# Designing a nanobody against an archaeal DUF296 domain-containing protein

Target, a DUF296 domain-containing protein: MMHKKEGNMVFAKFDKGEDLFESILKLLDIYGIRGGTVLSGIGMLRDFEIGYFNGKEYEKKFVERNHELVALHGSISEDEPRLHLHAGLAGPDHVIIGGHLFGGKVDPLLEITIVVSSFPMKRVYNDKTNLKELSF

Starting nanobody, numbered sequentially along the chain: QVQLQESGGGLVQAGGSLRLSCAASGRTFTAYAMAWFRQTPGKEREFVAAITGFGGKTLYADSVKGRLTISRGNAKNTVSLQMNVLKPDDTAVYYCAAQGPSSLAGYDYWGQGTQVTVSS

Modelled complex:
């Protein structure tokens, strides 16, 4: 990967074969990120998993073939889970599928921008939603 | 595509030891929080131990502190539970569970379970 920080923004390019989540988590460590936003992500992902929350659990779909990553957004916390990512992904027929992103591998490249907060962000369990929710 | 498989269960006398292992496949689990849960018939699953994906921090239920040790072998994509000084109360089905770095609903991946039986 290549990366730079300018002010409160991190710009990165991930290379073919890199795991998306491992690559983002490396940036969080390098720059000491305790909270923020994945503002933008474009490129392509393969071997990705998307989900839909049905109120109790995620209904997940695995897709092997690489898709155009037309949207990647989410939040970053100091607490685990450190990431909350949603993606829109277009196949060769240009139909977009998407949802909660659980994983993916970069193929052939991915360009990402992260906005870094000056304060920590947390994940706090809420028994009304059965989810760990962003808190700050 | 993500699968977890436990092994290492069995019958052991009180005061004995067992080592449980959980093999993960379909994805690299270095960034995942991994945990062991256990369940006796007629009861809800009980938390036993967890290890974070980053930093390798561990957490234990009070009932197992000092006797059980969770560790991970990331190169082998595995997590282990070393169980020492076993008591009859440790008899249960032990489940491996995983929570990815984006999993907001707790543990999204579960193994089939392995039986541990501790005789008096």

All structures and binding effects here are computed predictions that experiments would have to confirm.

Step 1. The nanobody received histidine in place of Phe54 and isoleucine in place of Leu104. In CDR2, Phe54 had grazed target Leu25 and Glu80; in CDR3, Leu104 had packed against target His84 and His100 and shared a backbone hydrogen bond with Lys132. The calculation favored the pair, and this design became the parent. His54 stayed peripheral, while Ile104 kept leucine's contacts and added target Pro81 and Leu131. The branched isoleucine may have fitted better, though neither substitution was tested alone.

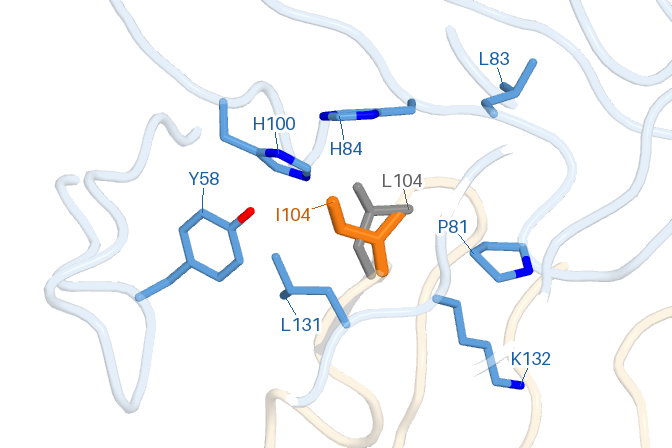
Isoleucine (orange) in place of Leu104 (gray), with target residues including Pro81, His84, His100 and Leu131 in blue. Throughout, dashed lines are the polar contacts of just the one model drawn; the text follows the consensus of the predictions, so the two can differ.

Step 2. Proline in place of Gly53 came with glutamate in place of Gln99. The glycine had brushed target Glu80, and the glutamine target Pro81 and Lys132. The calculation was indifferent, so the parent stayed. Pro53 made little contact, and Glu99 formed a salt bridge with target Lys132, perhaps gaining no more than it cost to pull the charges from water.

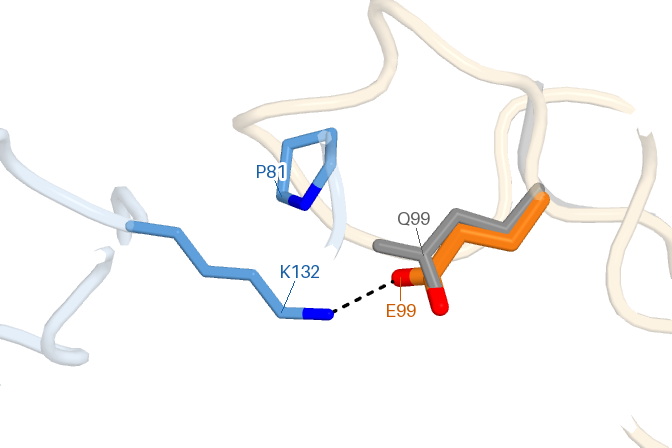
Glutamate in place of Gln99, with target Pro81 and Lys132.

Step 3. This step put alanine in place of Pro101 and threonine in place of Ser103, both in CDR3. Pro101 had rested against target Phe21 and Leu25, its backbone hydrogen-bonded to Arg82 and Leu83; Ser103 had only skimmed target Pro81 and Phe102. The variant was strongly disfavored and could not be placed reliably on the target. Proline's ring offers both nonpolar surface and a restrained backbone, so losing it was the likelier cause.

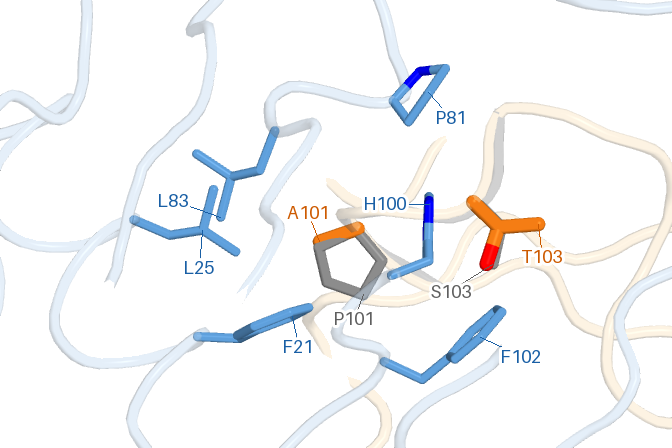
Alanine in place of Pro101 and threonine in place of Ser103, near target Phe21, Leu25 and Pro81.

Step 4. Glutamate in place of Gly100, asparagine in place of Pro101 and glycine in place of Ser103 altered the same stretch. Gly100, like Ser103, had lain lightly against target Pro81. The calculation strongly disfavored the result. The nanobody shifted: Asn101 hydrogen-bonded to target Lys60, Glu100 found no stable partner, and binder Ser102 lost its hold on target Phe21 and Leu85. The polar newcomers probably suited this nonpolar patch poorly.

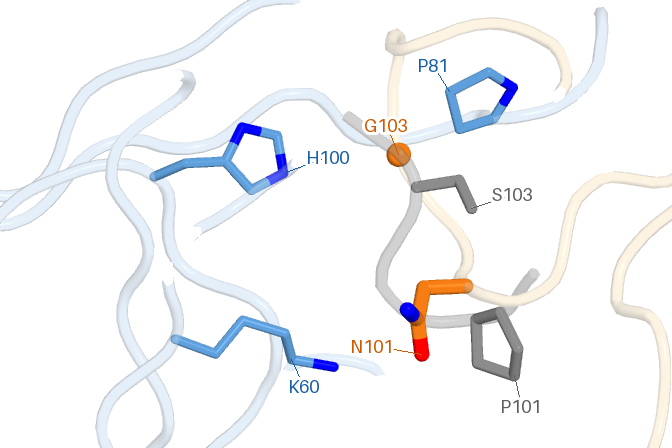
Asparagine in place of Pro101 and glycine in place of Ser103, with target Lys60, Pro81 and His100 and the old binder laid onto the new pose.

Step 5. Next came tyrosine in place of Gly53, threonine in place of Gly100 and glycine in place of Ser103, all positions with only glancing contacts. This combination was favored and became the parent. Tyr53 packed against target Leu25 and Glu80, hydrogen-bonding to the latter through its backbone, and Thr100 met target Phe21 and Phe102. Gly103 stayed marginal, while binder Pro101 gained packing against target Leu83. Filling space where glycines had been plausibly helped.

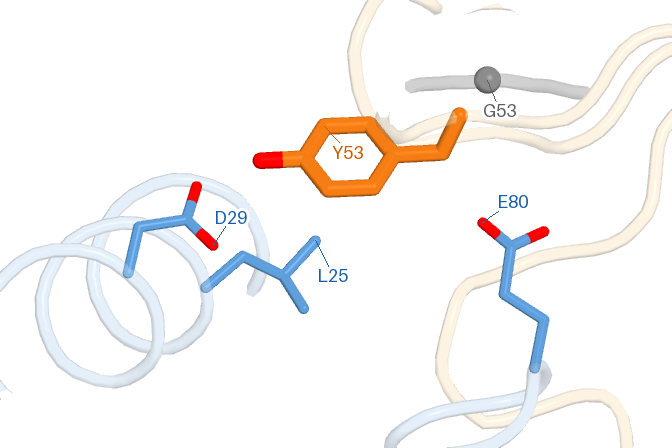
Tyrosine in place of Gly53, with target Leu25, Asp29 and Glu80.

Step 6. The substitutions were serine in place of Pro101, isoleucine in place of Gly103 and tryptophan in place of Asp108. Pro101 had sat against target Phe21, Leu25 and Leu83, and Gly103 near target Pro81. Asp108 had packed on target Phe102, its backbone hydrogen-bonded to Lys60. The set was heavily disfavored. In a shifted pose, Ile103 took over the contacts with target His84 and Lys132, Ser101 no longer reached target Leu25, and Trp108 had no lasting partner. CDR3 seemed to have slipped out of register.

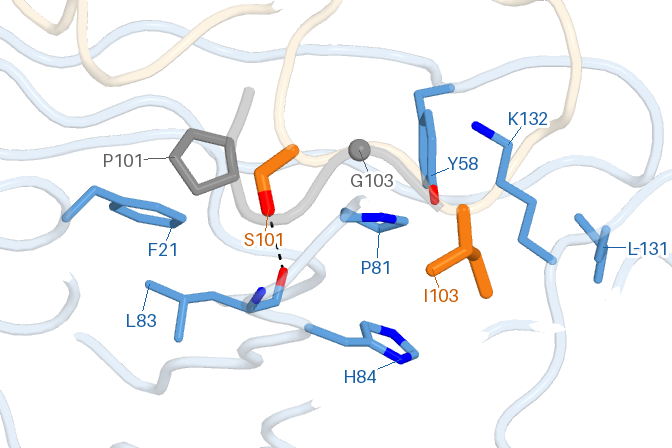
Serine in place of Pro101 and isoleucine in place of Gly103, near target Phe21, Leu83, His84 and Lys132.

Step 7. Histidine in place of Tyr53, which had touched target Leu25 and Glu80, accompanied leucine in place of Ser102. That serine had packed against target Phe21 and hydrogen-bonded to His100 and the backbones of Leu85 and Leu101. The calculation came out strongly against the pair and gave no trustworthy complex. Leucine is bulkier and has no hydroxyl, so it probably could not fit this polar niche.

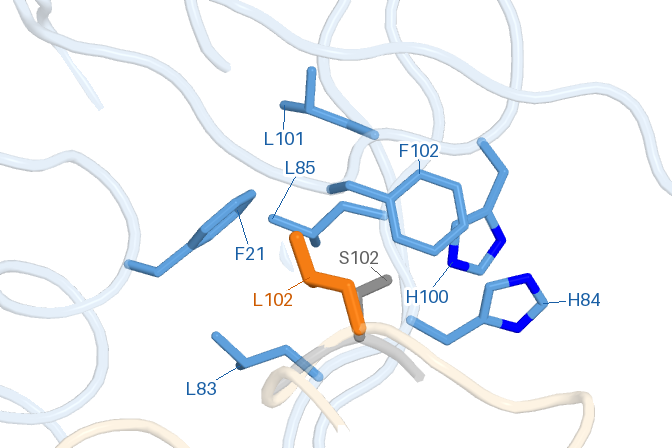
Leucine in place of Ser102, with target Phe21, Leu85, His100 and Leu101.

Step 8. Two aromatics entered CDR3: tryptophan in place of Gln99, which had grazed target Lys132 and Pro81, and phenylalanine in place of Pro101, from the target's Phe21 patch. They were strongly disfavored, and the binding position became uncertain. Added bulk or lost loop rigidity could have been responsible.

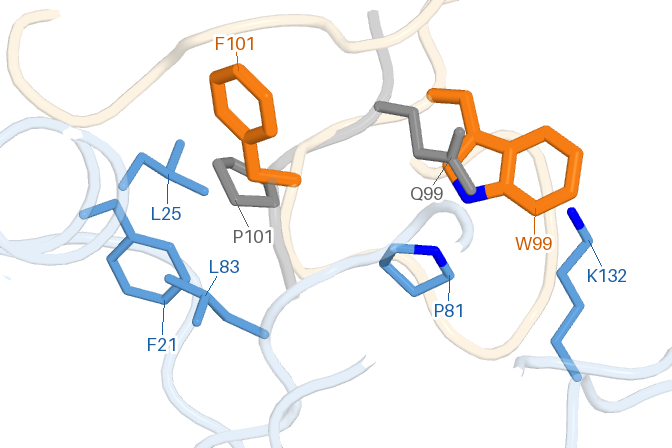
Phenylalanine in place of Pro101 and tryptophan in place of Gln99, near target Phe21, Leu25 and Lys132.

Step 9. Glycine in place of Ala31, in CDR1, was paired with arginine in place of Gly55, in CDR2. The alanine had packed against target Glu22, while Gly55 had no consistent contact. Favored by the calculation, this design became the parent. Gly31 only brushed target Leu25, and Arg55 engaged nothing steadily. Elsewhere, binder Arg27 gained a hydrogen bond to the target's Phe102 backbone, and binder Thr28 and Thr30 settled against target Asp19 and Glu22, respectively. Tyr53 lost its packing on target Leu25, and Thr100 on target Phe21. The benefit may have come indirectly, from a reseated CDR1.

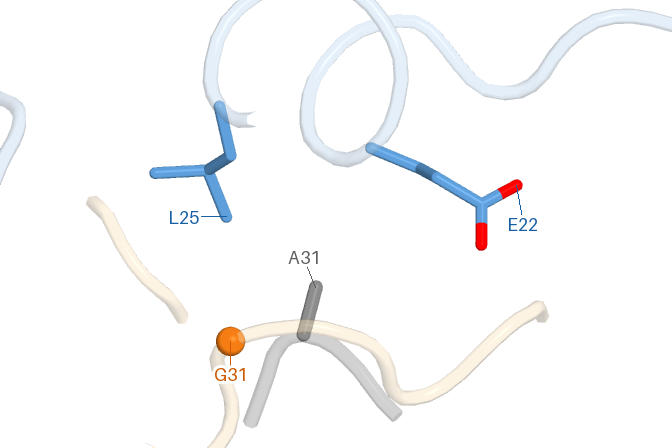
Glycine in place of Ala31, with target Glu22 and Leu25.

Step 10. This step combined glutamine in place of Ser102, phenylalanine in place of Ile104 and asparagine in place of Asp108. The old residues had engaged the target around His100, His84 and Lys60, respectively. The trio was strongly disfavored, with no dependable pose. Glutamine can form hydrogen bonds but may have been too long for serine's niche; the other substitutions could also have contributed.

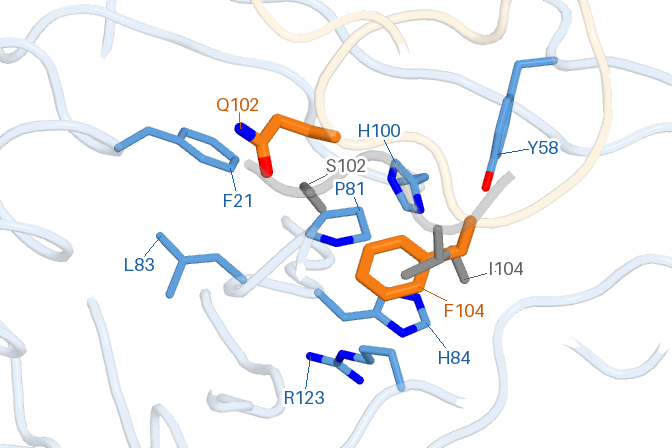
Phenylalanine in place of Ile104 and glutamine in place of Ser102, near target Phe21, His84 and His100.

Step 11. Asparagine in place of Gly31 and arginine in place of Pro101 changed two residues beside target Leu25, which the glycine had skimmed and the proline had packed against. The calculation disfavored this by a wide margin and found no convincing arrangement. A long, charged side chain was probably a poor match for the nonpolar surface there.

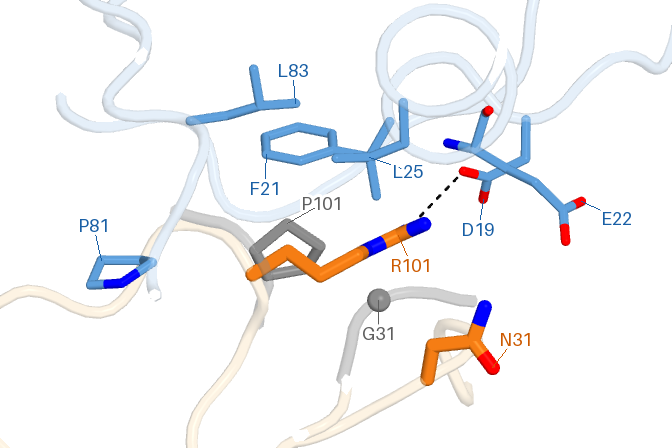
Arginine in place of Pro101 and asparagine in place of Gly31, near target Phe21, Glu22 and Leu25.

Step 12. The variant carried isoleucine in place of Thr28, which had lain against target Asp19 and Glu22, and leucine in place of Asp108, which had met target Lys60 and Phe102. It was heavily disfavored. Leu108 packed against target Tyr58, Lys60 and Phe102, but without aspartate's backbone hydrogen bond, and Ile28 made no stable contact. Binder Arg27 and Thr30 lost hydrogen bonds to target Phe102 and Glu22. The added nonpolar packing apparently could not replace these polar links.

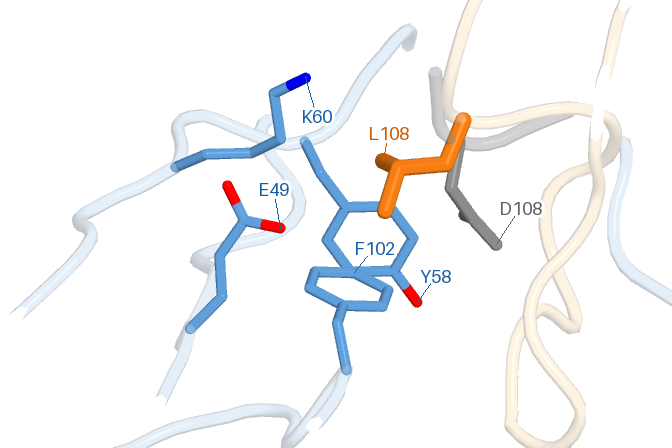
Leucine in place of Asp108, with target Glu49, Tyr58, Lys60 and Phe102.

Step 13. Tryptophan in place of Tyr53, asparagine in place of Thr100 and tyrosine in place of Ile104 were tried together. Tyr53 had by now only grazed target Glu80, while Thr100 had packed against target Phe102 and Ile104 against target His84. The calculation strongly disfavored them. The new residues hydrogen-bonded to target Glu80, Phe102 and Arg123, respectively. However, the backbone bond from position 104 to target Lys132 disappeared, as did the bond from binder Ser102 to target Leu85, suggesting that the larger tyrosine displaced the loop.

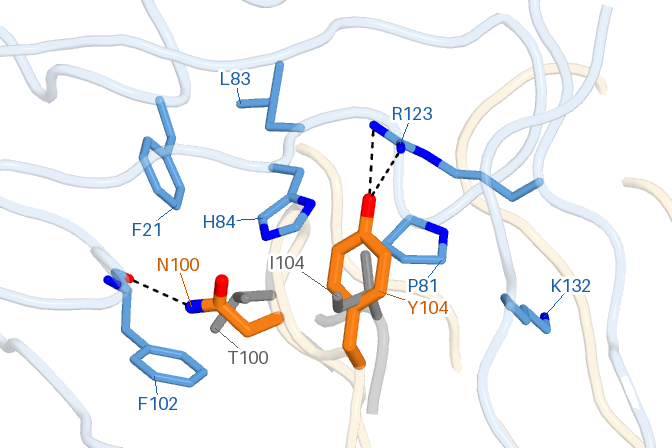
Tyrosine in place of Ile104 and asparagine in place of Thr100, near target His84, Phe102, Arg123 and Lys132.

Step 14. Lysine in place of Pro101, from the target's Phe21 patch, came with valine in place of Tyr109, which had packed against and hydrogen-bonded to target Glu49. This too was strongly disfavored, leaving no credible pose. Putting charge on a nonpolar patch or removing tyrosine's hydroxyl could each explain it.

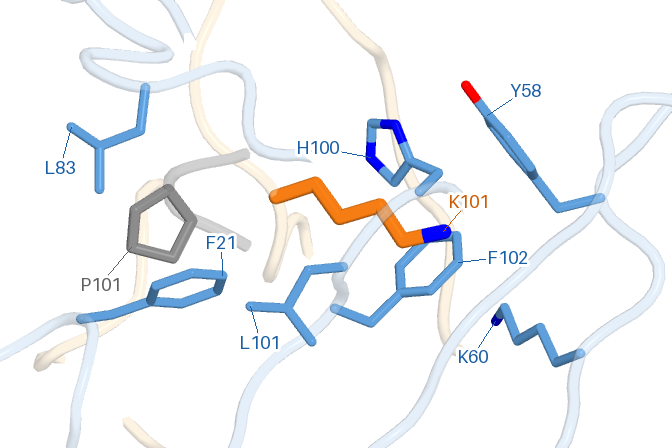
Lysine in place of Pro101, near target Phe21, Leu83 and His100, with the variant laid onto the earlier design's pose.

Step 15. Phenylalanine in place of Pro101 returned, now with valine in place of Ile104. The old residues had provided packing and backbone bonds, the proline around target Leu83 and the isoleucine at target His84 and Lys132. The calculation weighed heavily against the pair. Val104 preserved isoleucine's contacts, and Phe101 still reached target Phe21 and Leu25, but the packing on target Leu83 and the bond to Arg82 were gone. Binder Arg27 also lost its bonds to target Asp47 and Phe102. Hydrophobicity alone seemed insufficient to replace proline's shape.

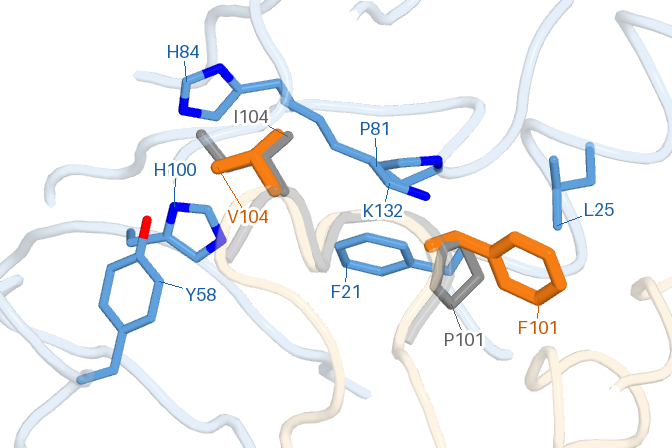
Valine in place of Ile104 and phenylalanine in place of Pro101, near target Phe21, Leu25, His84 and Lys132.

Step 16. Glutamate in place of Gly103, which had brushed target Pro81, joined leucine in place of Ile104, beside target His84. The variant was disfavored, though less severely. Glu103 formed a salt bridge with target Lys60 and packed against Tyr58 and Phe102, while Leu104 kept the backbone bond to target Lys132. Binder Arg27 again lost its bonds to target Asp47 and Phe102, which may have outweighed the gains.

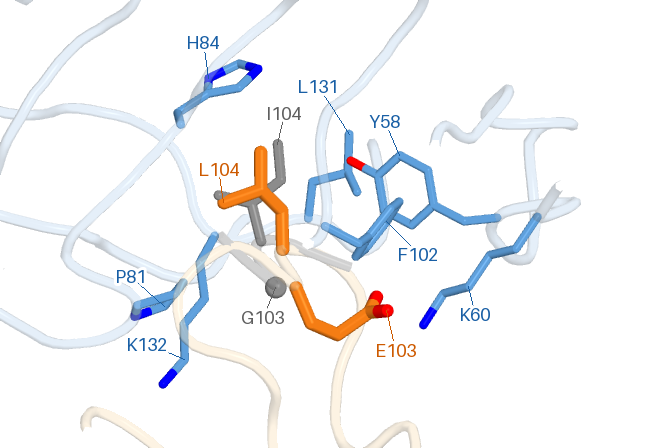
Leucine in place of Ile104 and glutamate in place of Gly103, near target Tyr58, Lys60, His84 and Phe102.

Step 17. Lysine in place of Tyr32, a CDR1 residue at the fringe of target Phe102, was combined with valine in place of Tyr109, the partner of target Glu49. The calculation strongly disfavored the design and could not position it with confidence. Either tyrosine might have supported the loops' shape, and the effects could not be separated.

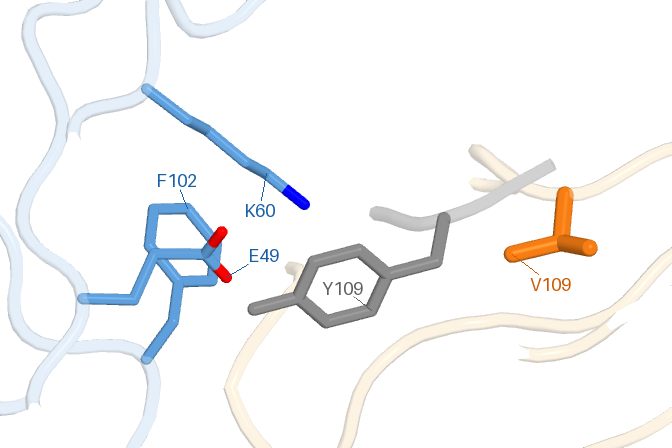
Valine in place of Tyr109, with target Glu49, Lys60 and Phe102.

Step 18. The substitutions were proline in place of Ser102, which had hydrogen-bonded to target Leu85, His100 and Leu101, and leucine in place of Ile104, which had touched target His84 and Lys132. They were heavily disfavored, and no reliable complex emerged. Leucine had been accommodated before, so suspicion fell on proline, which lacks both a hydroxyl and a backbone NH.

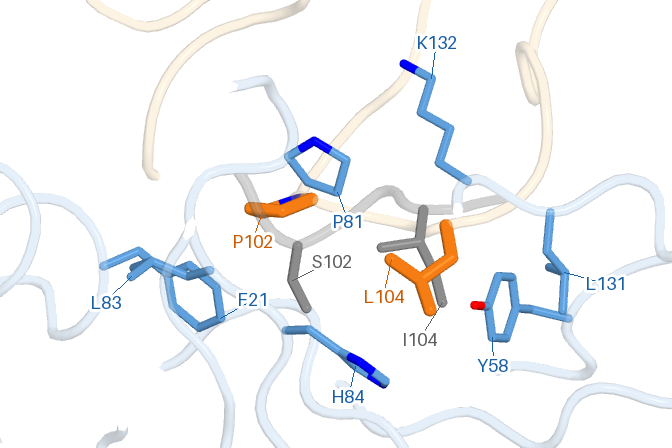
Leucine in place of Ile104 and proline in place of Ser102, near target Phe21, Leu83, His84 and Lys132.

The best design was the parent from step 9, carrying Gly31, Tyr53, His54, Arg55, Thr100, Gly103 and Ile104. The calculation strongly favored it over the start and predicted its interface with confidence.

Final nanobody: QVQLQESGGGLVQAGGSLRLSCAASGRTFTGYAMAWFRQTPGKEREFVAAITYHRGKTLYADSVKGRLTISRGNAKNTVSLQMNVLKPDDTAVYYCAAQTPSGIAGYDYWGQGTQVTVSS

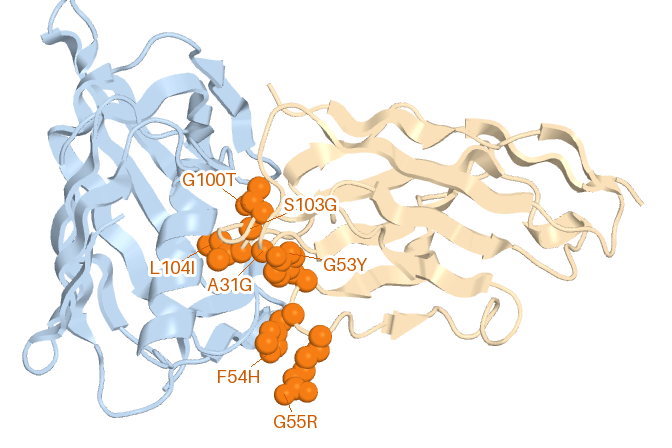
The final complex, with the target pale blue, the binder pale orange and side chains that differ from the start as orange spheres.

The predictions favored an interface carried by CDR3: a compact, rigid proline at 101 against target Phe21, Leu25 and Leu83, and a small serine at 102 hydrogen-bonded to target His100, Leu85 and Leu101. Position 104 suited an aliphatic residue such as isoleucine, packed on target His84 with its backbone bonded to Lys132. Binder Thr100 and Asp108 against target Phe102, Tyr109 at target Glu49, and the polar CDR1 residues Arg27, Thr28 and Thr30 gave support, and the best design had glycine at 31 and 103.

Every variant that replaced Pro101 or Ser102, or put an aromatic at 104, was strongly disfavored, although each carried other substitutions too. The predictions argued for avoiding those changes, and against trading established hydrogen bonds for extra bulk or a new salt bridge.